Side-chain replacements in a nanobody against an RNase H domain

The target is an RNase H type-1 domain-containing protein, and the sequence here may be just one domain of it.

Target sequence: MIRVNTDAAYNPKNKKAGLGIVITGPGFHEQIAIPLETSPNNHTAEFQALIYALNWLVDHDLTSQMVFVACDSKALTQVIHNEGSKNEAYQKYLESILALRENFQLITFDWVPESQNKGADNLAKQALRKAQKDT

Starting nanobody: QLQLVESGGGLVQPGGSLRLSCEASGFISGIDSTGWYRQAPGKQRELVAFIDLYGVSDYADSVKGRFTISRDNAKNTVYLQMNSLRPEDTAIYYCAADTIRFEESEQYWGKGTPVTVSS

Modelled complex:
């Protein structure tokens, strides 16, 4: 069983973002903080964090276990459950997530309150600070 | 190895247009975002526009409505269409690609293409 938490932090003034990802499985615990030099907006940063996490699992051959993905965006989880978005740009991100989902034996996407996503939130903020220090 | 080559710069009168191209070669599959930066003499390099691999783009306030970034996936090329050019747009324009691999983000830079807007 694998648990994944994702979050993103975004600064609209300098267009930088930070992705925060926590992956916990049998005998391992991964904390990933990805600074992004550019991101278009806060919503796409949330999609980018999730896409990174799914690609990480695929790249590490962790798709045959049960995977539980948690994020604190009801909008993101709703778009995934509906398999659709009226926003054309978000639709392309969604298509990537749905394609990645096909690699997994069993994967779920669930909303959690922010208080249950603090690890990913802290990593996202840490990553954003790192992106903002680099010139 | 990822390589970026800019082209399309030159001399143009105020109010004119130019189209810059950034062609990517090498390990292009790792590119998350491609952008244009500019640096005028004696000034800091600034972000002008960027587009991610999904086609979502954004612009610096100073160029909104005048510049358009776009991508041709068949040619691995990102374009910057610059309209209504002003003398303050004079700079060396750089293409940069952002990559993300295993907890590292890196930027790769082209050599730049000069743009001069002068009467």
């Amino acid at each position: 069983m694998i648990r994944v938490n994702t979050d993103a932090a975004y600064n609209p003034k300098n267009k930088k973002a930070g992705l925060g990802i926590v992956i916990t499985g049998p005998g391992f615990h991964e904390q990933i903080a990805i600074p992004l030099e550019t991101s278009p907006n806060n919503h796409t940063a949330e999609f980018q964090a999730l896409i990174y996490a799914l690609n990480w699992l695929v790249d590490h051959d962790l798709t045959s276990q049960m995977v539980f993905v948690a994020c604190d965006s009801k909008a993101l989880t709703q778009v995934i459950h509906n398999e659709g978005s009226k926003n054309e740009a978000y639709q392309k991100y969604l298509e990537s997530i749905l394609a990645l989902r096909e690699n997994f034996q069993l994967i779920t996407f669930d909303w959690v309150p922010e208080s249950q996503n603090k690890g990913a939130d802290n990593l996202a903020k840490q990553a954003l600070r790192k992106a903002q220090k680099d010139t | 190895q990822l390589q970026l080559v800019e082209s399309g710069g030159g001399l143009v009168q105020p109010g004119g247009s130019l189209r810059l191209s950034c062609e990517a070669s090498g390990f292009i599959s790792g590119i998350d975002s491609t952008g244009w930066y500019r640096q005028a003499p004696g000034k800091q390099r600034e972000l002008v526009a960027f587009i991610d691999l999904y086609g979502v783009s954004d612009y610096a306030d100073s160029v909104k409505g005048r510049f358009t970034i776009s991508r041709d996936n068949a040619k691995n090329t990102v374009y910057l269409q610059m309209n209504s050019l002003r003398p303050e747009d004079t700079a060396i324009y750089y293409c940069a690609a952002d990559t993300i691999r295993f907890e590292e983000s890196e930027q790769y830079w082209g050599k730049g293409t000069p743009v001069t807007v002068s009467s």

The site on the target includes strand residues such as Lys15 and Ile32, the loop from Glu37 to Pro40, and helical surfaces around Gln48 and Tyr93. Numbering runs sequentially along each chain and follows no antibody scheme. All structures and binding effects described here are computed, not measured. Each mutant is made from, and compared with, the parent, meaning the best design so far.

1. The first replacement is Asp32 to Asn, in CDR1 of the starting nanobody, which has no reliable pose from which to read contacts. It probably improves predicted binding greatly, and this mutant becomes the parent. Asn32 only grazes target Leu36, Thr38 and Gln48, so the gain may come from shedding a negative charge beside these uncharged residues.

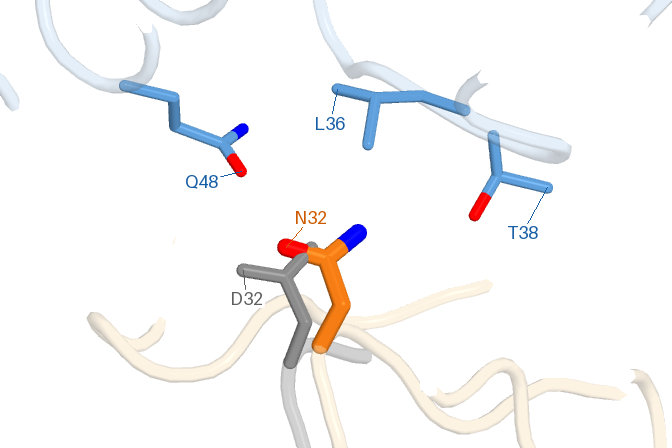
Asp32 to Asn, with the old side chain gray, the new one orange, and target Leu36, Thr38 and Gln48 blue. Dashes in these pictures mark polar contacts in a single prediction; some don't hold up in repeat predictions, and the text doesn't count them.

2. Glu103 to Pro alters a CDR3 residue that rests on target Ile32 and makes a backbone hydrogen bond to target Tyr52. Bearing this replacement, the nanobody is predicted to bind about as strongly, and the parent stays. Pro103 merely brushes target Lys130, but binder Phe102 takes over the Ile32 contact and binder Asp58 settles against target Lys15, which may compensate.

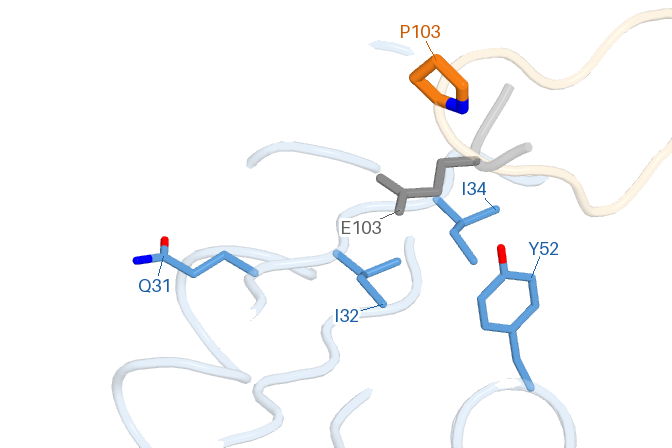
Glu103 to Pro, with target Gln31, Ile32, Ile34 and Tyr52.

3. Ser33 to Thr adds a methyl group to a CDR1 residue hydrogen-bonded to target Thr38. Should the nanobody carry it, affinity is expected to hold steady, so serine remains. Threonine keeps the bond, suggesting that either small hydroxyl side chain serves, although some packing shifts elsewhere.

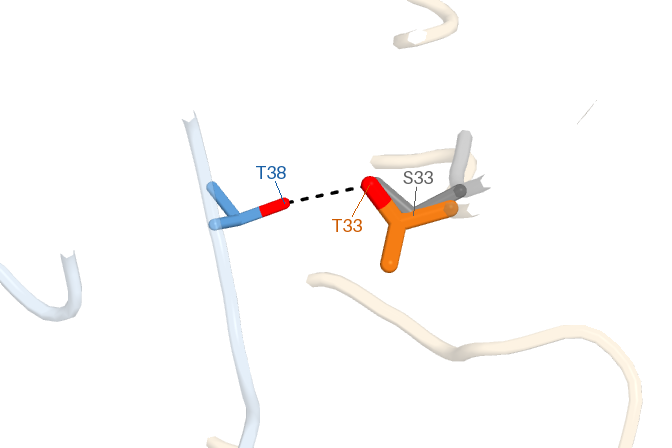
Ser33 to Thr, beside target Thr38.

4. This mutant pairs Asp58 to Gly in CDR2 with Ser105 to Tyr in CDR3. Asp58 forms a salt bridge with target Lys15 and touches Pro40, while Ser105 lies against target Pro35 and hydrogen-bonds to its backbone. The modelled complex is likely far looser than the parent's, and the pair is dropped. No reliable pose emerges. The lost charge, the bulky ring or both could be responsible.

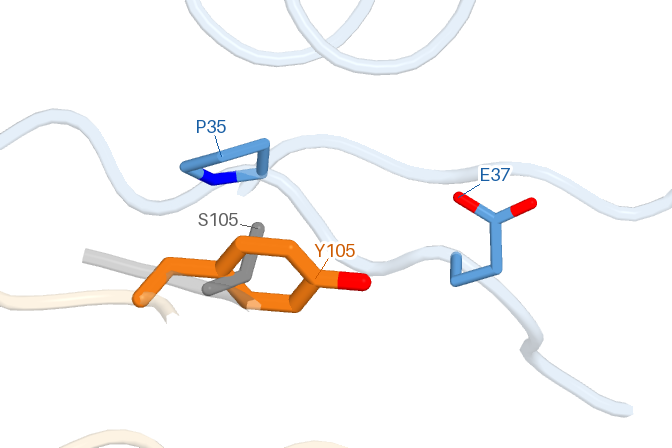
Ser105 to Tyr, with target Pro35 and Glu37.

5. Phe50 to Gln changes a CDR2 residue that lies across target Lys15, Thr38, Ser39 and Pro40. It seems to diminish predicted affinity sharply and is not kept. The nanobody can no longer be placed with confidence, perhaps because a polar amide is a poor cover for the proline ring and the neighboring carbon atoms.

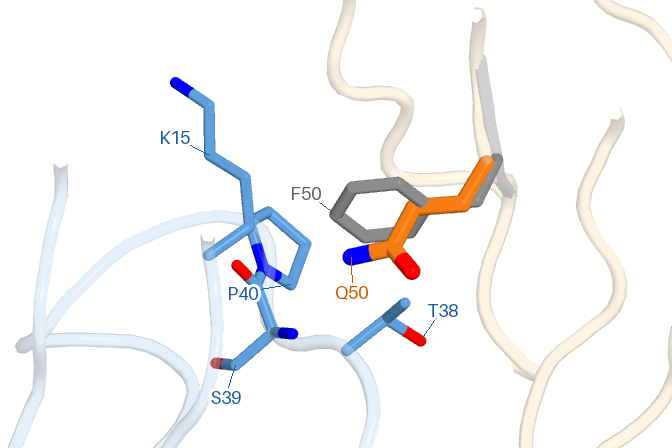
Phe50 to Gln, laid onto the parent's pose, with target Lys15, Thr38, Ser39 and Pro40.

6. Tyr54 to Phe removes the hydroxyl from a CDR2 ring nestled against target Ile51, Lys92, Tyr93 and Ser96. This probably makes little difference to computed binding, and tyrosine stays. Phe54 keeps all those partners except Lys92, which gains a hydrogen bond from the backbone of binder Gly55. The hydroxyl therefore appears dispensable on this helical patch.

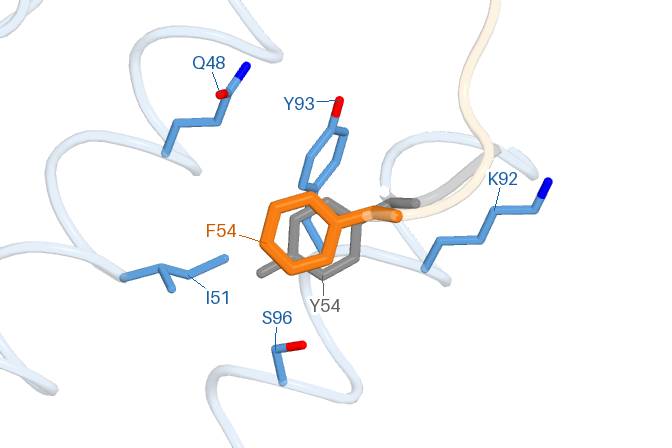
Tyr54 to Phe, among target Gln48, Ile51, Lys92, Tyr93 and Ser96.

7. Phe102 to Arg replaces a CDR3 ring in only light contact with target Tyr52. With this replacement, the nanobody is predicted to bind more strongly, and it becomes the parent. Arg102 makes a backbone hydrogen bond to Tyr52. Because that bond does not need an arginine side chain, the benefit may be indirect, through loop shape or a better tolerance of solvent.

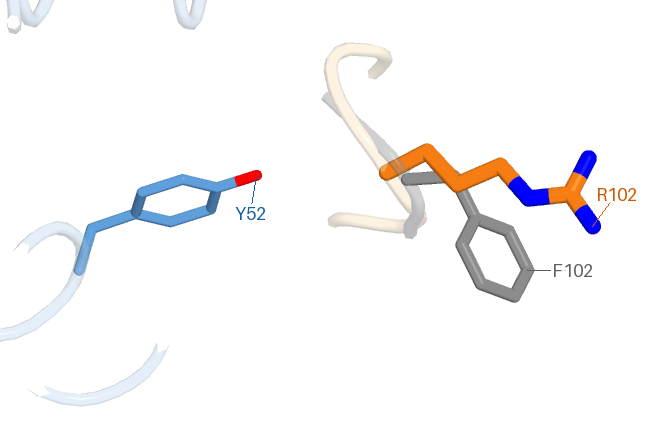
Phe102 to Arg, beside target Tyr52.

8. Asp58 to Leu comes with Ile100 to Leu in CDR3. Asp58 pairs with target Lys15 and touches Pro40, and Ile100 sits on target Ile34 and Leu36. Should the nanobody carry both, its predicted affinity will fall steeply, so neither is kept. The leucines preserve the packing, and Leu100 also reaches target Tyr52. However, the salt bridge disappears, as do binder Ser33's bond to target Thr38 and binder Leu47's contacts with Lys15 and Thr38. These losses may explain the drop, but neither replacement can be singled out.

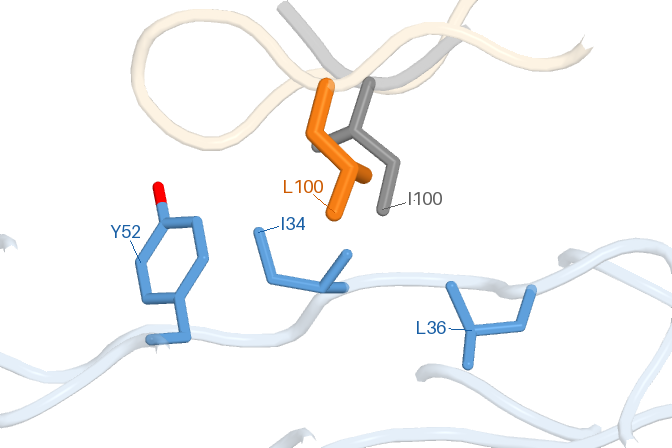
Ile100 to Leu, with target Ile34, Leu36 and Tyr52.

9. Phe50 to His and Tyr54 to Ser change two CDR2 rings, the first covering target Lys15 and Thr38 through Pro40, the second Ile51, Lys92 and Tyr93. The computed complex is likely much looser, and the parent stands. There is no trustworthy pose to inspect. Both replacements reduce nonpolar surface, a plausible cause, though their effects cannot be separated.

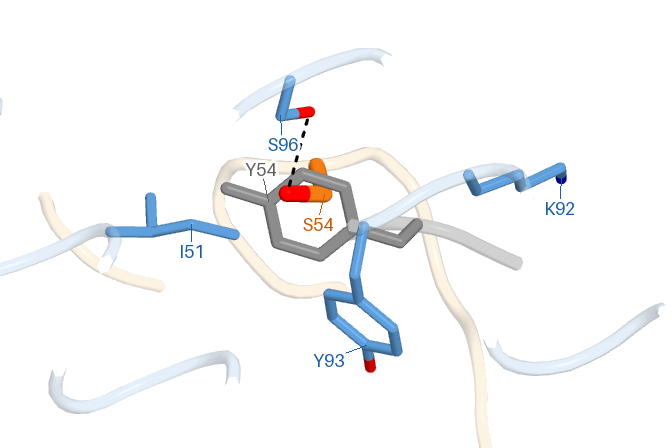
Tyr54 to Ser, with target Ile51, Lys92, Tyr93 and Ser96.

10. Asp52 to Leu replaces a CDR2 residue hydrogen-bonded to target Tyr93. It seems to weaken modelled affinity greatly and is discarded. The pose becomes uncertain. Leucine's side chain cannot accept a hydrogen bond, which suggests that this spot needs a small polar partner.

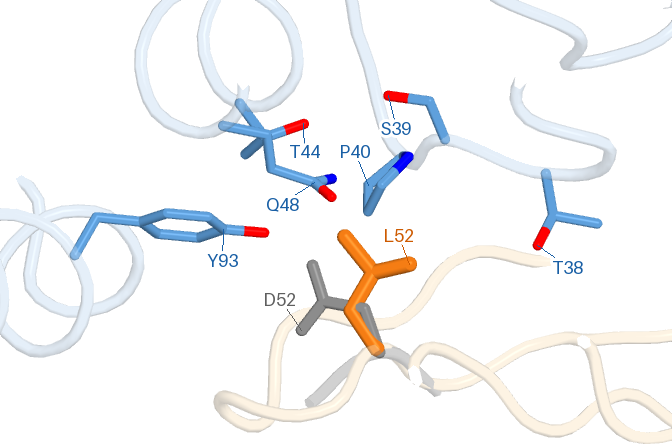
Asp52 to Leu, laid onto the parent's pose, with target residues including Pro40, Thr44, Gln48 and Tyr93.

11. Glu103 to Ile changes a CDR3 residue now lying along target Ile32 and Ile34. It probably impairs predicted binding, so glutamate remains. Ile103 leaves that strand and only skims target Lys130. Proline did much the same without penalty in an earlier parent, so these contacts alone do not explain the result.

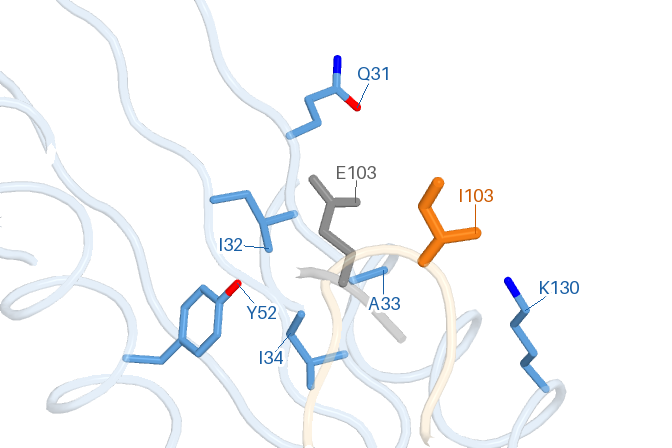
Glu103 to Ile, with target Gln31 through Ile34, Tyr52 and Lys130.

12. Phe50 to Arg puts a positive charge where the ring meets target Lys15 and Thr38 through Pro40. Bearing arginine, the nanobody is expected to bind far less strongly, and the parent is retained. Arg50 hydrogen-bonds to Thr38 but loses the ring's packing. Binder Leu47 also parts from Lys15 and Thr38, and binder Val56 from Pro40. One polar bond apparently cannot replace nonpolar cover, and repulsion from Lys15 may add to the cost.

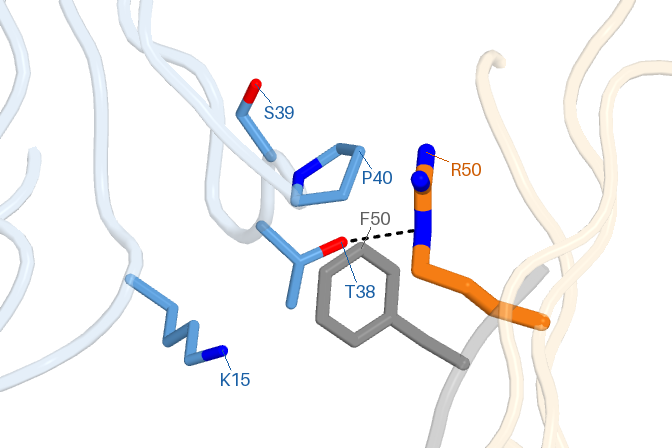
Phe50 to Arg, with target Lys15, Thr38, Ser39 and Pro40.

13. Phe50 to Leu sets an aliphatic side chain in place of the ring on that same patch. The predicted complex is likely about as tight as the parent's, and phenylalanine stays. Leu50 keeps the ring's partners, while binder Asp52, Val56 and Asp98 gain contacts with target Pro40, Thr44 and Thr38, respectively. Taken with glutamine and arginine, this suggests that hydrophobicity matters here more than aromaticity.

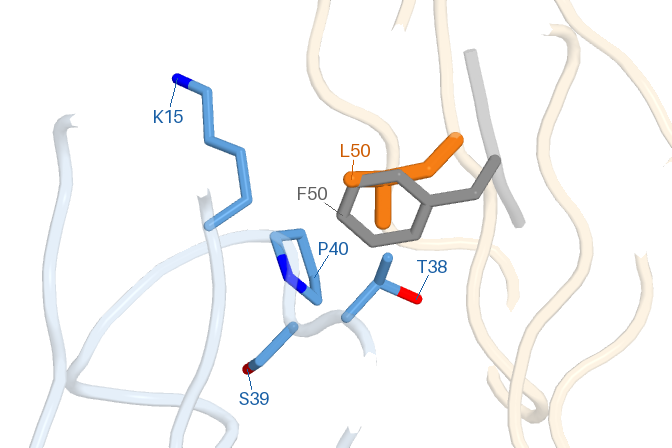
Phe50 to Leu, with target Lys15, Thr38, Ser39 and Pro40.

14. Leu53 to Lys in CDR2 accompanies Ser105 to Thr in CDR3. Leu53 has no consistent target contact, and Ser105 hydrogen-bonds to the backbone of target Pro35. The pair seems to enhance predicted affinity, giving a new parent. Lys53 likewise finds no steady partner, Thr105 trades the bond for packing against Pro35, and binder Val56 reaches target Thr44. Threonine's methyl may suit the proline, or lysine may suit an exposed position, but neither is tested alone.

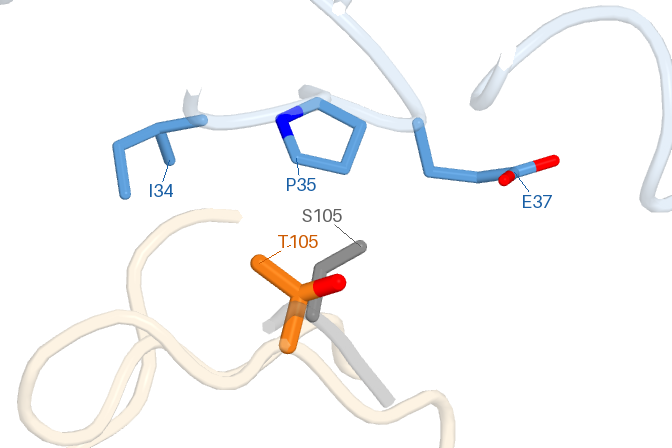
Ser105 to Thr, with target Ile34, Pro35 and Glu37.

15. Asp58 to Gln puts a longer, neutral side chain at the CDR2 position salt-bridged to target Lys15. Should the nanobody carry it, computed affinity will fall, so aspartate is kept. Gln58 touches target Pro40 and Ala89 and hydrogen-bonds to Asn41 and Thr44. The surrounding contacts rearrange, with binder Ser33 losing target Thr38 and binder Phe50 leaving target Lys15 and Ser39. The salt bridge may help hold the interface in register.

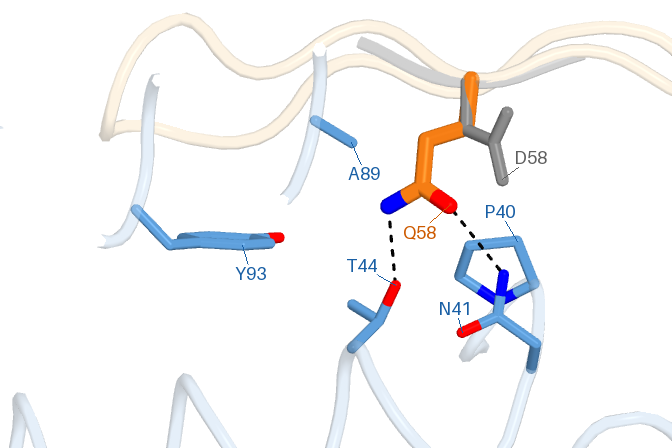
Asp58 to Gln, with the parent laid onto the mutant's pose, beside target Pro40, Asn41, Thr44, Ala89 and Tyr93.

The best design overall is mutant 14, which carries Asp32 to Asn, Leu53 to Lys, Phe102 to Arg and Ser105 to Thr. It is predicted to bind far better than the starting nanobody, with a confidently modelled interface.

Final nanobody: QLQLVESGGGLVQPGGSLRLSCEASGFISGINSTGWYRQAPGKQRELVAFIDKYGVSDYADSVKGRFTISRDNAKNTVYLQMNSLRPEDTAIYYCAADTIRREETEQYWGKGTPVTVSS

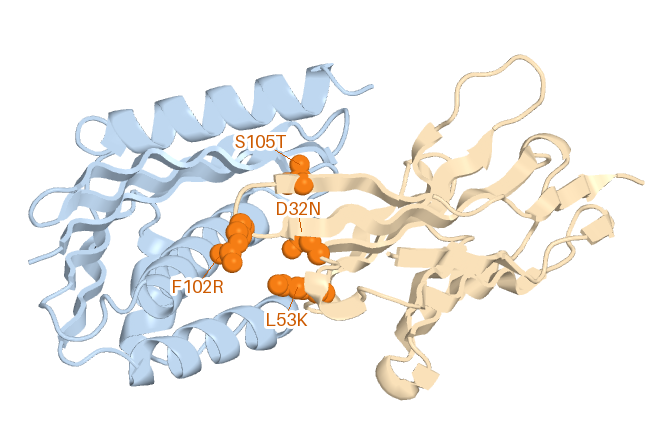
The final complex, with the target pale blue, the nanobody pale orange and side chains that differ from the start as orange spheres.

Against this target, the predictions favor nonpolar packing flanked by specific polar contacts. In CDR2, that means Phe or Leu at position 50 over the target loop, Tyr or Phe at 54 against the helices, Asp52 bonded to target Tyr93, and Asp58 paired with target Lys15. In CDR1, they favor neutral Asn32, which hydrogen-bonds to target Gln48 in the final model, and Ser or Thr at 33 for target Thr38. In CDR3, they favor Arg102 beside target Tyr52, with Ile100, Glu103 and Thr105 along the target strand, although Ile100 is never varied alone and Thr105 is supported only together with Lys53. They disfavor a negative charge at binder position 32, polar or charged side chains at 50, leucine at 52, isoleucine at 103, and giving up the salt bridge at 58, even in exchange for new contacts.